Interviewer: How can a small helical protein cover a surface where aromatic and aliphatic side chains lie among amides and charges? That is the problem at this site on a Lactobacillaceae acetyltransferase.

The target sequence is: MNSKLYQDGVQESKRSKSLCFKLNQTDPSDIKTRAYLEELFEDRLPDDSNIWTPTQIDRAKPIKIGHNVFINHSLITVALGGIVIDDNVQIAPEVTLLTANHDIEHMNILKTAPIHIKEGAWIGAKAILLPGFTIGEHAIVGAGAIVTKDVEPYNVVGGNPAKVIKKLNK

The starting 71-residue minibinder is: SSSSSERAEALRELVEAALERMEEGQSPAVVEDMRRTASELLEDEDNDDIFSVVLSMAAQYGNGDALELLS

Co-folded model of the target and the binder:
């Protein structure tokens, strides 16, 4: 196991969790809230994108957020495997984005797989996205859904496990 | 909860309120995408799963009011 890579991940988690602690104790209307968000993302958060607090971003470095993204309060990430959120994405409250899991046969081994949420997708409240899946452009993940596979563009999915319940035109 | 007709009318009102709130802070492209998508979904509003999807979308901009109506 590469000790440096592991230590970098631990240090990034400490940095991100410390900034989230400050964020979560700051009045949302205070200019400092945006300043802490910009520090958390190391100035990579576009001016036209926002994340409401409270928020639990365990590692911000592996997260890329596009333009015109709105993420509501109570986001939870396990971001070591990478998270890409494209332009115009909407994420409702209490969504959980998981990019890591333990190998069930070797519990000391952490497996990662990235999440990609493509342009214009809408992620419903309390949805959980499991490691390694793509949400296609303009797809809708219904509230409370547990996403266990890729979601095709313009599909509406719901339930646990999430299944297609409608296909949108376009 | 409300009857089907009252439920559908309430949902349409929540969608319109959400769109007005979105116009205050979201790009026009995002607002128009929501408008078109919600209009398409509302064609199937009698489907409980679709109703819940639209309600969740509207609640994103409803300051939690839509979630209280679901309770």
């Amino acid at each position: 196991m590469n000790s440096k890579l592991y230590q970098d991940g631990v240090q990034e988690s400490k940095r991100s969790k410390s900034l989230c602690f400050k964020l979560n104790q700051t009045d949302p209307s205070d200019i400092k809230t945006r300043a802490y968000l910009e520090e958390l993302f190391e100035d990579r958060l576009p001016d036209d994108s926002n994340i409401w607090t409270p928020t639990q971003i365990d590692r911000a470095k592996p997260i890329k957020i596009g333009h015109n993204v709105f993420i509501n309060h109570s986001l939870i990430t396990v971001a070591l495997g990478g998270i890409v959120i494209d332009d115009n994405v909407q994420i409702a409250p209490e969504v959980t984005l998981l990019t890591a899991n333990h190998d069930i046969e070797h519990m000391n081994i952490l497996k990662t797989a990235p999440i990609h949420i493509k342009e214009g997708a809408w992620i419903g409240a309390k949805a959980i996205l499991l490691p390694g899946f793509t949400i296609g452009e303009h797809a809708i993940v219904g509230a409370g859904a547990i996403v266990t596979k890729d979601v095709e563009p313009y599909n509406v999915v719901g339930g646990n496990p999430a299944k297609v319940i409608k296909k949108l035109n376009k | 909860s409300s009857s089907s007709s009252e439920r559908a009318e309430a949902l349409r009102e929540l969608v319109e309120a959400a769109l007005e709130r979105m116009e205050e802070g979201q790009s026009p492209a995002v607002v128009e995408d929501m408008r078109r998508t919600a209009s398409e979904l509302l064609e199937d509003e009698d489907n409980d799963d679709i109703f819940s999807v639209v309600l969740s979308m509207a609640a994103q901009y409803g300051n939690g009011d839509a979630l209280e109506l679901l309770s």

Designer: It has to bury the oily groups while leaving the polar ones with partners or water. Every structure and binding effect here is computed, not measured.

Interviewer: Does the binder mutant L41I with Q60M bind less well than the start?

Designer: Yes, far less well, by prediction. At the start, L41 in helix 2 rests against target K166 and L168. Q60 in helix 3 contacts target F70, A92 and W122 and hydrogen-bonds to N72 and the I91 backbone. Methionine lacks that amide, but the mutant has no reliable modelled placement, and either substitution could be responsible.

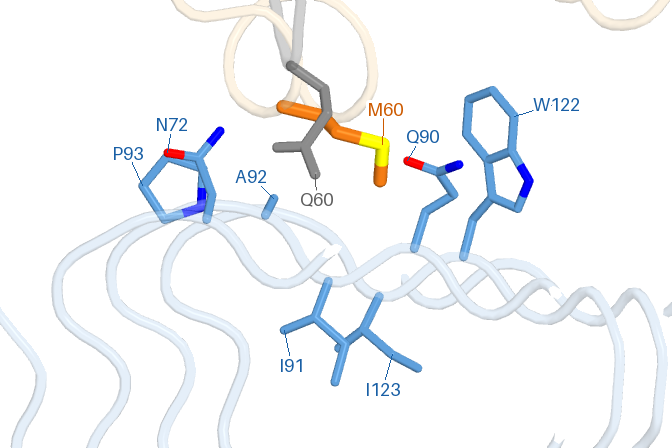
Q60M near target N72, I91 and W122, with the old side chain gray, the new one orange and target residues blue. Dashes in these pictures mark polar contacts in a single prediction; only those that persist from model to model count as bonds in the text.

Interviewer: Is the effect of I50A on affinity positive, negative or null?

Designer: Strongly negative, as computed. I50 in helix 3 lies against target I165 and K166, and with alanine no convincing complex emerges. A methyl group is probably too short to cover that patch.

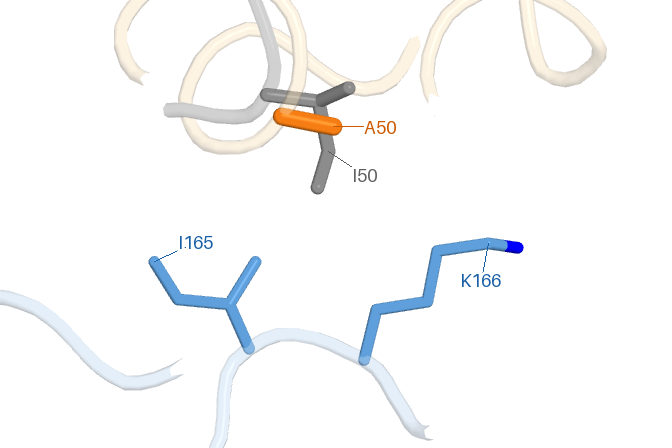
I50A beside target I165 and K166.

Interviewer: Would M34F with Q60E bind better or worse than the start?

Designer: Worse, as modelled. F34 in helix 2 still meets target W122. E60 hydrogen-bonds to target N72 but loses glutamine's packing, while binder Q26 and Y61 lose contacts around target Q90 and F70. Burying a charge may be costly, though the substitutions are not separated.

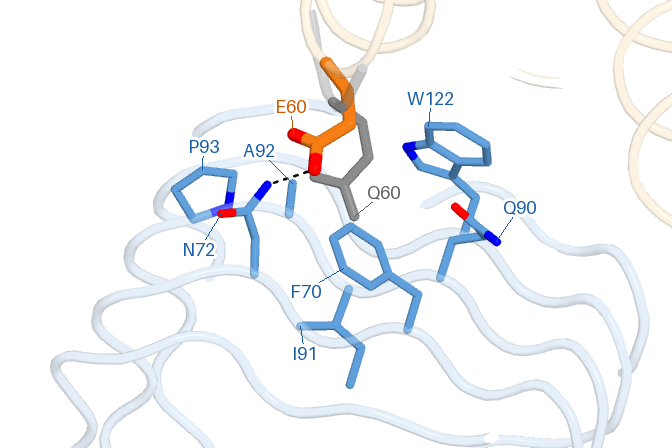
Q60E among target F70, N72 and W122.

Interviewer: Does T37A with E40Q bind less well?

Designer: No, it is predicted to bind better, and becomes the current lead. In helix 2, T37 leans on target L168, whereas A37 only grazes I140 and L168. Q40 keeps glutamate's packing and its hydrogen bond to the target N169 backbone, but drops the other bond to N169. Binder V30 gains contact with target Q90, while D33 and R36 lose hydrogen bonds and Q60 leaves target F70. These contacts do not readily explain the gain.

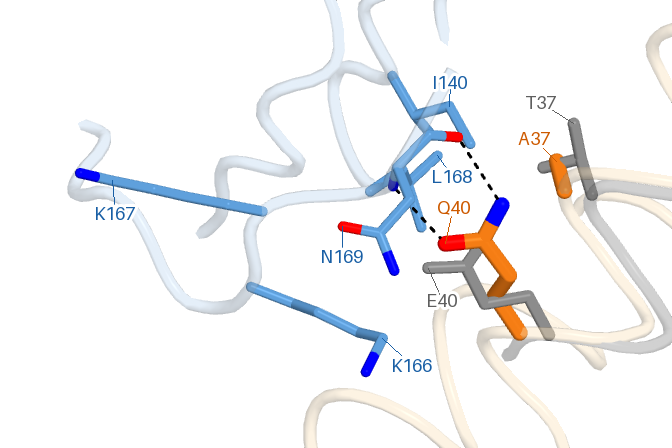
T37A and E40Q near target I140, L168 and N169.

Interviewer: On that lead, is L41R with Y61K positive, negative or null?

Designer: Heavily negative in the prediction, with no dependable binding arrangement. Y61 in helix 3 normally sits against target F70, Q90 and W122 and hydrogen-bonds to Q90. Both substitutions put positive charge at packing positions, with R41 replacing a neighbour of target K166, which plausibly hurts.

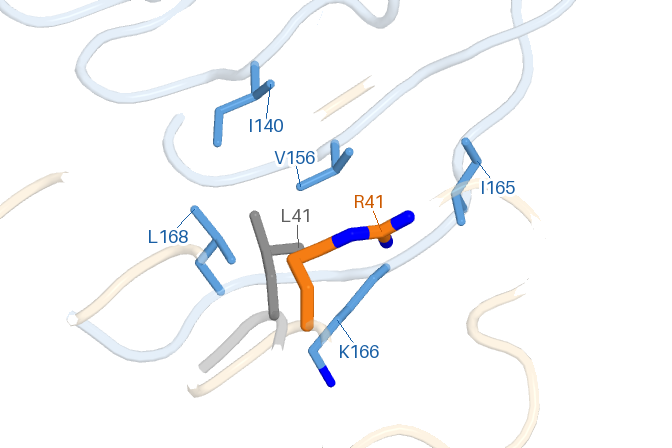
L41R near target V156, K166 and L168.

Interviewer: Would Q40L with V53Y bind better or worse?

Designer: Far worse, as computed, and its placement is uncertain. Leucine lacks Q40's amide for bonding to target N169, and tyrosine may be too large where V53, in helix 3, meets target V156. Either could be to blame.

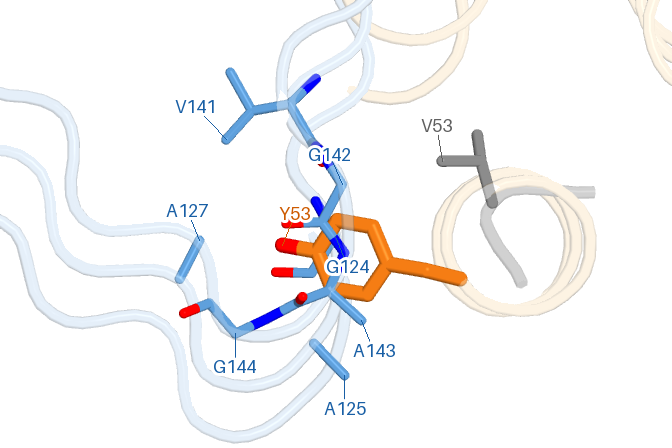
V53Y laid onto the current lead's pose, near target G142, A143 and G144.

Interviewer: Does D49F bind less well than the current lead?

Designer: Yes, predicted binding weakens. D49 in helix 3 only brushes target I165, while phenylalanine settles against it. Binder Q60 also gains contacts, but M22 in helix 1 loses target W122, so the added packing may shift the binder unfavorably.

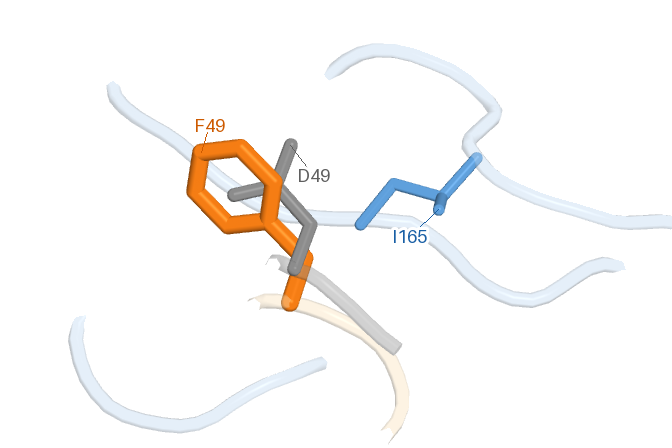
D49F beside target I165.

Interviewer: Is D44W with Q60V positive, negative or null?

Designer: Strongly negative, as modelled. Tryptophan touches target K166 but forfeits the salt bridge that D44 makes to it from helix 2. V60 contacts target A92 and W122, as Q60 does in the current lead, and binder M22 loses W122. The missing charge pair is a plausible cause, though valine may contribute.

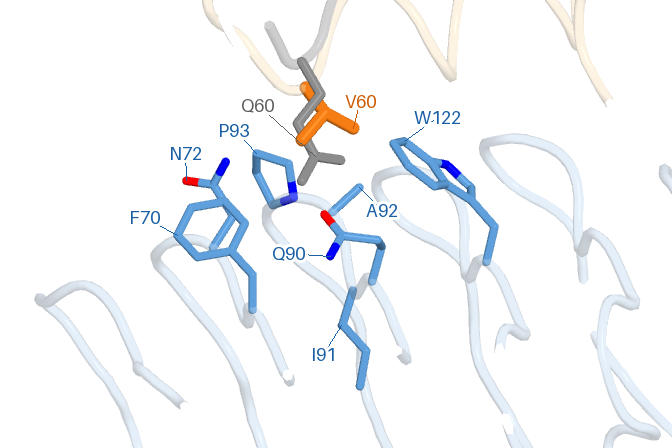
Q60V near target N72, A92 and W122.

Interviewer: Would Q60Y alone be better or worse?

Designer: Worse, by prediction. Tyrosine keeps target A92 but trades W122 for P93. Despite new hydrogen bonds elsewhere, binder V30 loses target N88 and Y61 loses target F70, suggesting that the ring disturbs the wider fit.

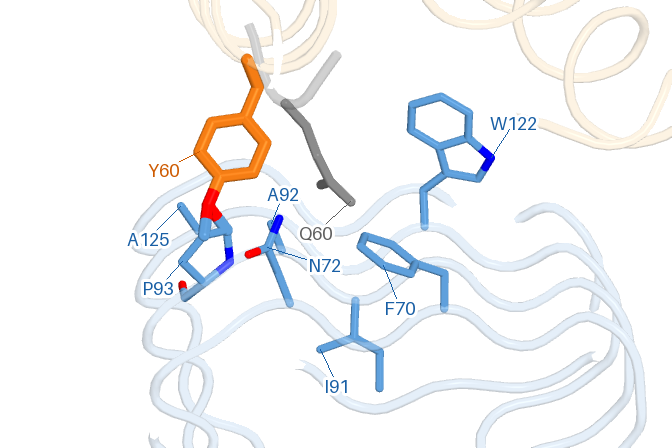
Q60Y near target A92, P93 and W122.

Interviewer: Does Q26Y with I50M bind less well?

Designer: Yes, much less well, as computed. Binder loop residue 26 exchanges its hydrogen bond to target Q90 for packing against F70. M50 keeps isoleucine's partners, yet the binder's D44 salt bridge disappears, along with some M22 and Y61 packing. Neither substitution can be singled out.

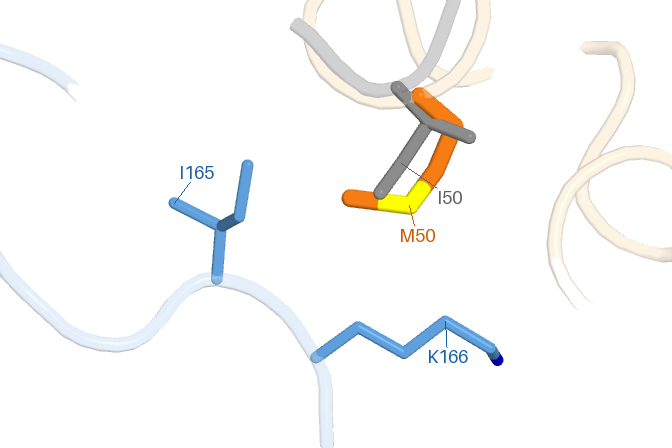
I50M beside target I165 and K166.

Interviewer: Is D33T with D49A positive, negative or null?

Designer: Negative, in the prediction. D33 in helix 2 skims target G120 and H138, and threonine packs against H138. A49, like aspartate, hardly reaches target I165. The contacts leave the decline unexplained.

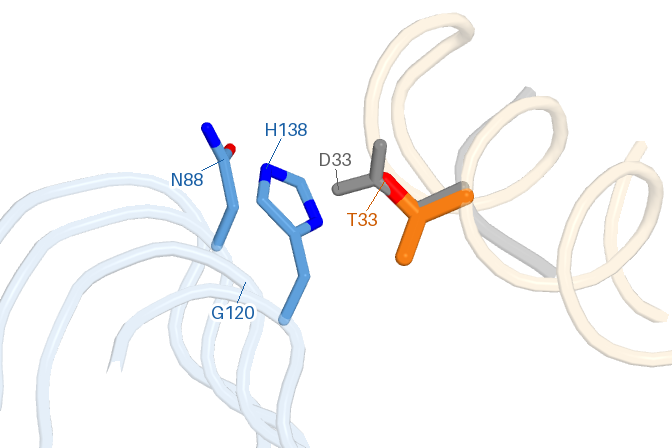
D33T near target N88, G120 and H138.

Interviewer: Would L41A bind better or worse?

Designer: Far worse, as modelled, with no trustworthy placement. This substitution isolates position 41, and suggests that leucine's bulk is needed against target L168 and the hydrocarbon stem of K166.

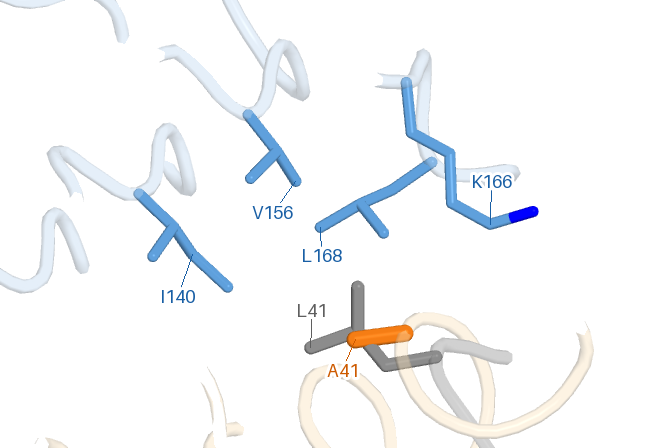
L41A near target V156, K166 and L168.

Interviewer: Does R36Q bind less well?

Designer: No, it is expected to bind about as well, so the current lead stays. R36 in helix 2 only grazes target K170, and glutamine makes no lasting contact, so there seems little to lose.

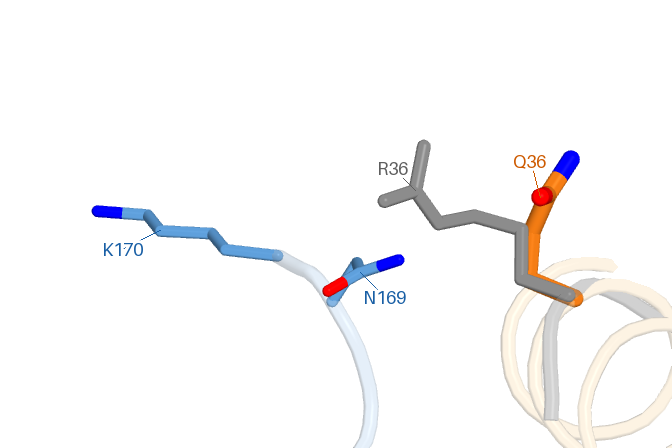
R36Q near target N169 and K170.

Interviewer: Is V30M with Y61V positive, negative or null?

Designer: Sharply negative, by prediction. M30 in helix 2 adds target N68 to valine's N88 and Q90 contacts. V61 scarcely reaches target W122 and gives up F70 and Q90. Losing the tyrosine probably matters, but methionine may also cost something.

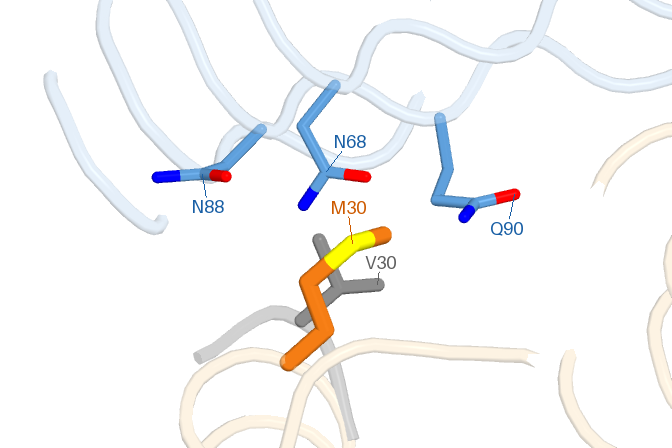
V30M near target N68, N88 and Q90.

Interviewer: Would D33N bind better or worse?

Designer: Better, as computed, and it joins T37A and E40Q in the current lead. Asparagine lightly touches target N88 and E119 as well as G120 and H138. Removing a negative charge near target E119 may help, but neutral threonine lost when paired with D49A, so that explanation is tentative.

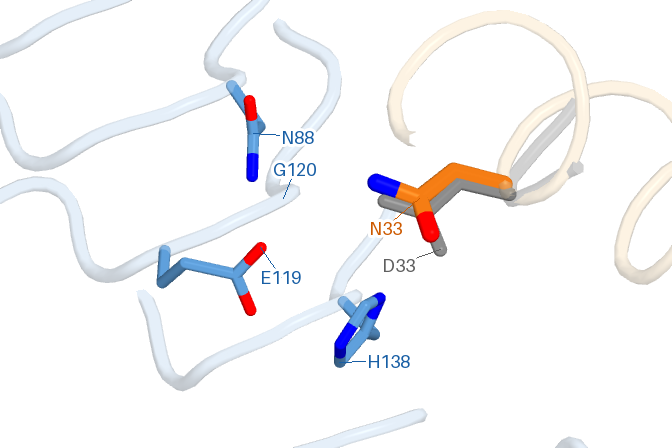
D33N near target N88, E119, G120 and H138.

Interviewer: Does V30I bind less well than this new lead?

Designer: Yes, predicted binding falls. Isoleucine keeps target N88 and Q90 and adds N68, but binder M22, Q26 and Y61 lose their respective contacts with target W122, Q90 and F70. The extra bulk may wedge the surfaces apart.

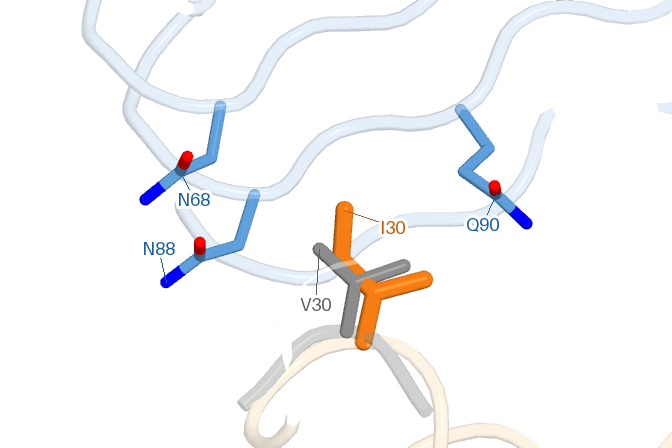
V30I near target N68, N88 and Q90.

Interviewer: Which design is best overall?

Designer: The one carrying D33N, T37A and E40Q. It is predicted to bind far better than the start, with a confidently modelled interface.

Its sequence is: SSSSSERAEALRELVEAALERMEEGQSPAVVENMRRAASQLLEDEDNDDIFSVVLSMAAQYGNGDALELLS

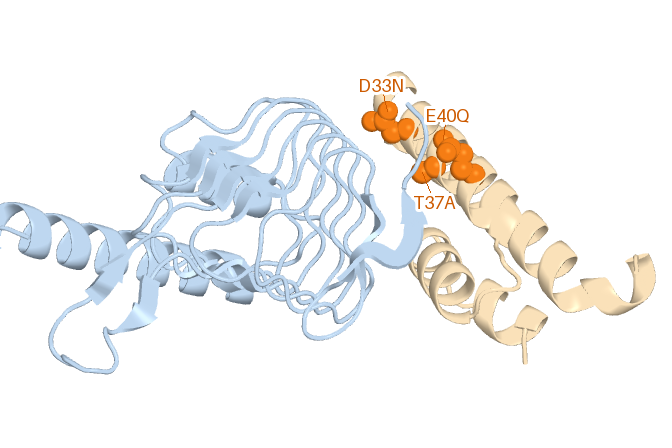
The final complex, with the target pale blue, the binder pale orange and the side chains from D33N, T37A and E40Q as orange spheres.

Interviewer: What does this target want from a binder?

Designer: The predictions favor substantial aliphatic side chains at binder L41 and I50, covering target V156, I165, K166 and L168, with compact V53 alongside. Alanine at either 41 or 50 is very costly. Around target W122 sit binder M22, M34, M57, Q60 and Y61, although M22 and M57 are never varied. Every mutant replacing glutamine at 60 or tyrosine at 61 fares worse, mostly in paired substitutions.

The favored design also keeps polar links, from binder D44 to target K166, Q26 and Y61 to target Q90, and Q40 to the target N169 backbone. The predictions prefer asparagine at 33, and alanine at 37 together with glutamine at 40. They argue against new charges at packing positions and against larger side chains at 30, 49 or 60, where a local gain in contact comes with losses elsewhere.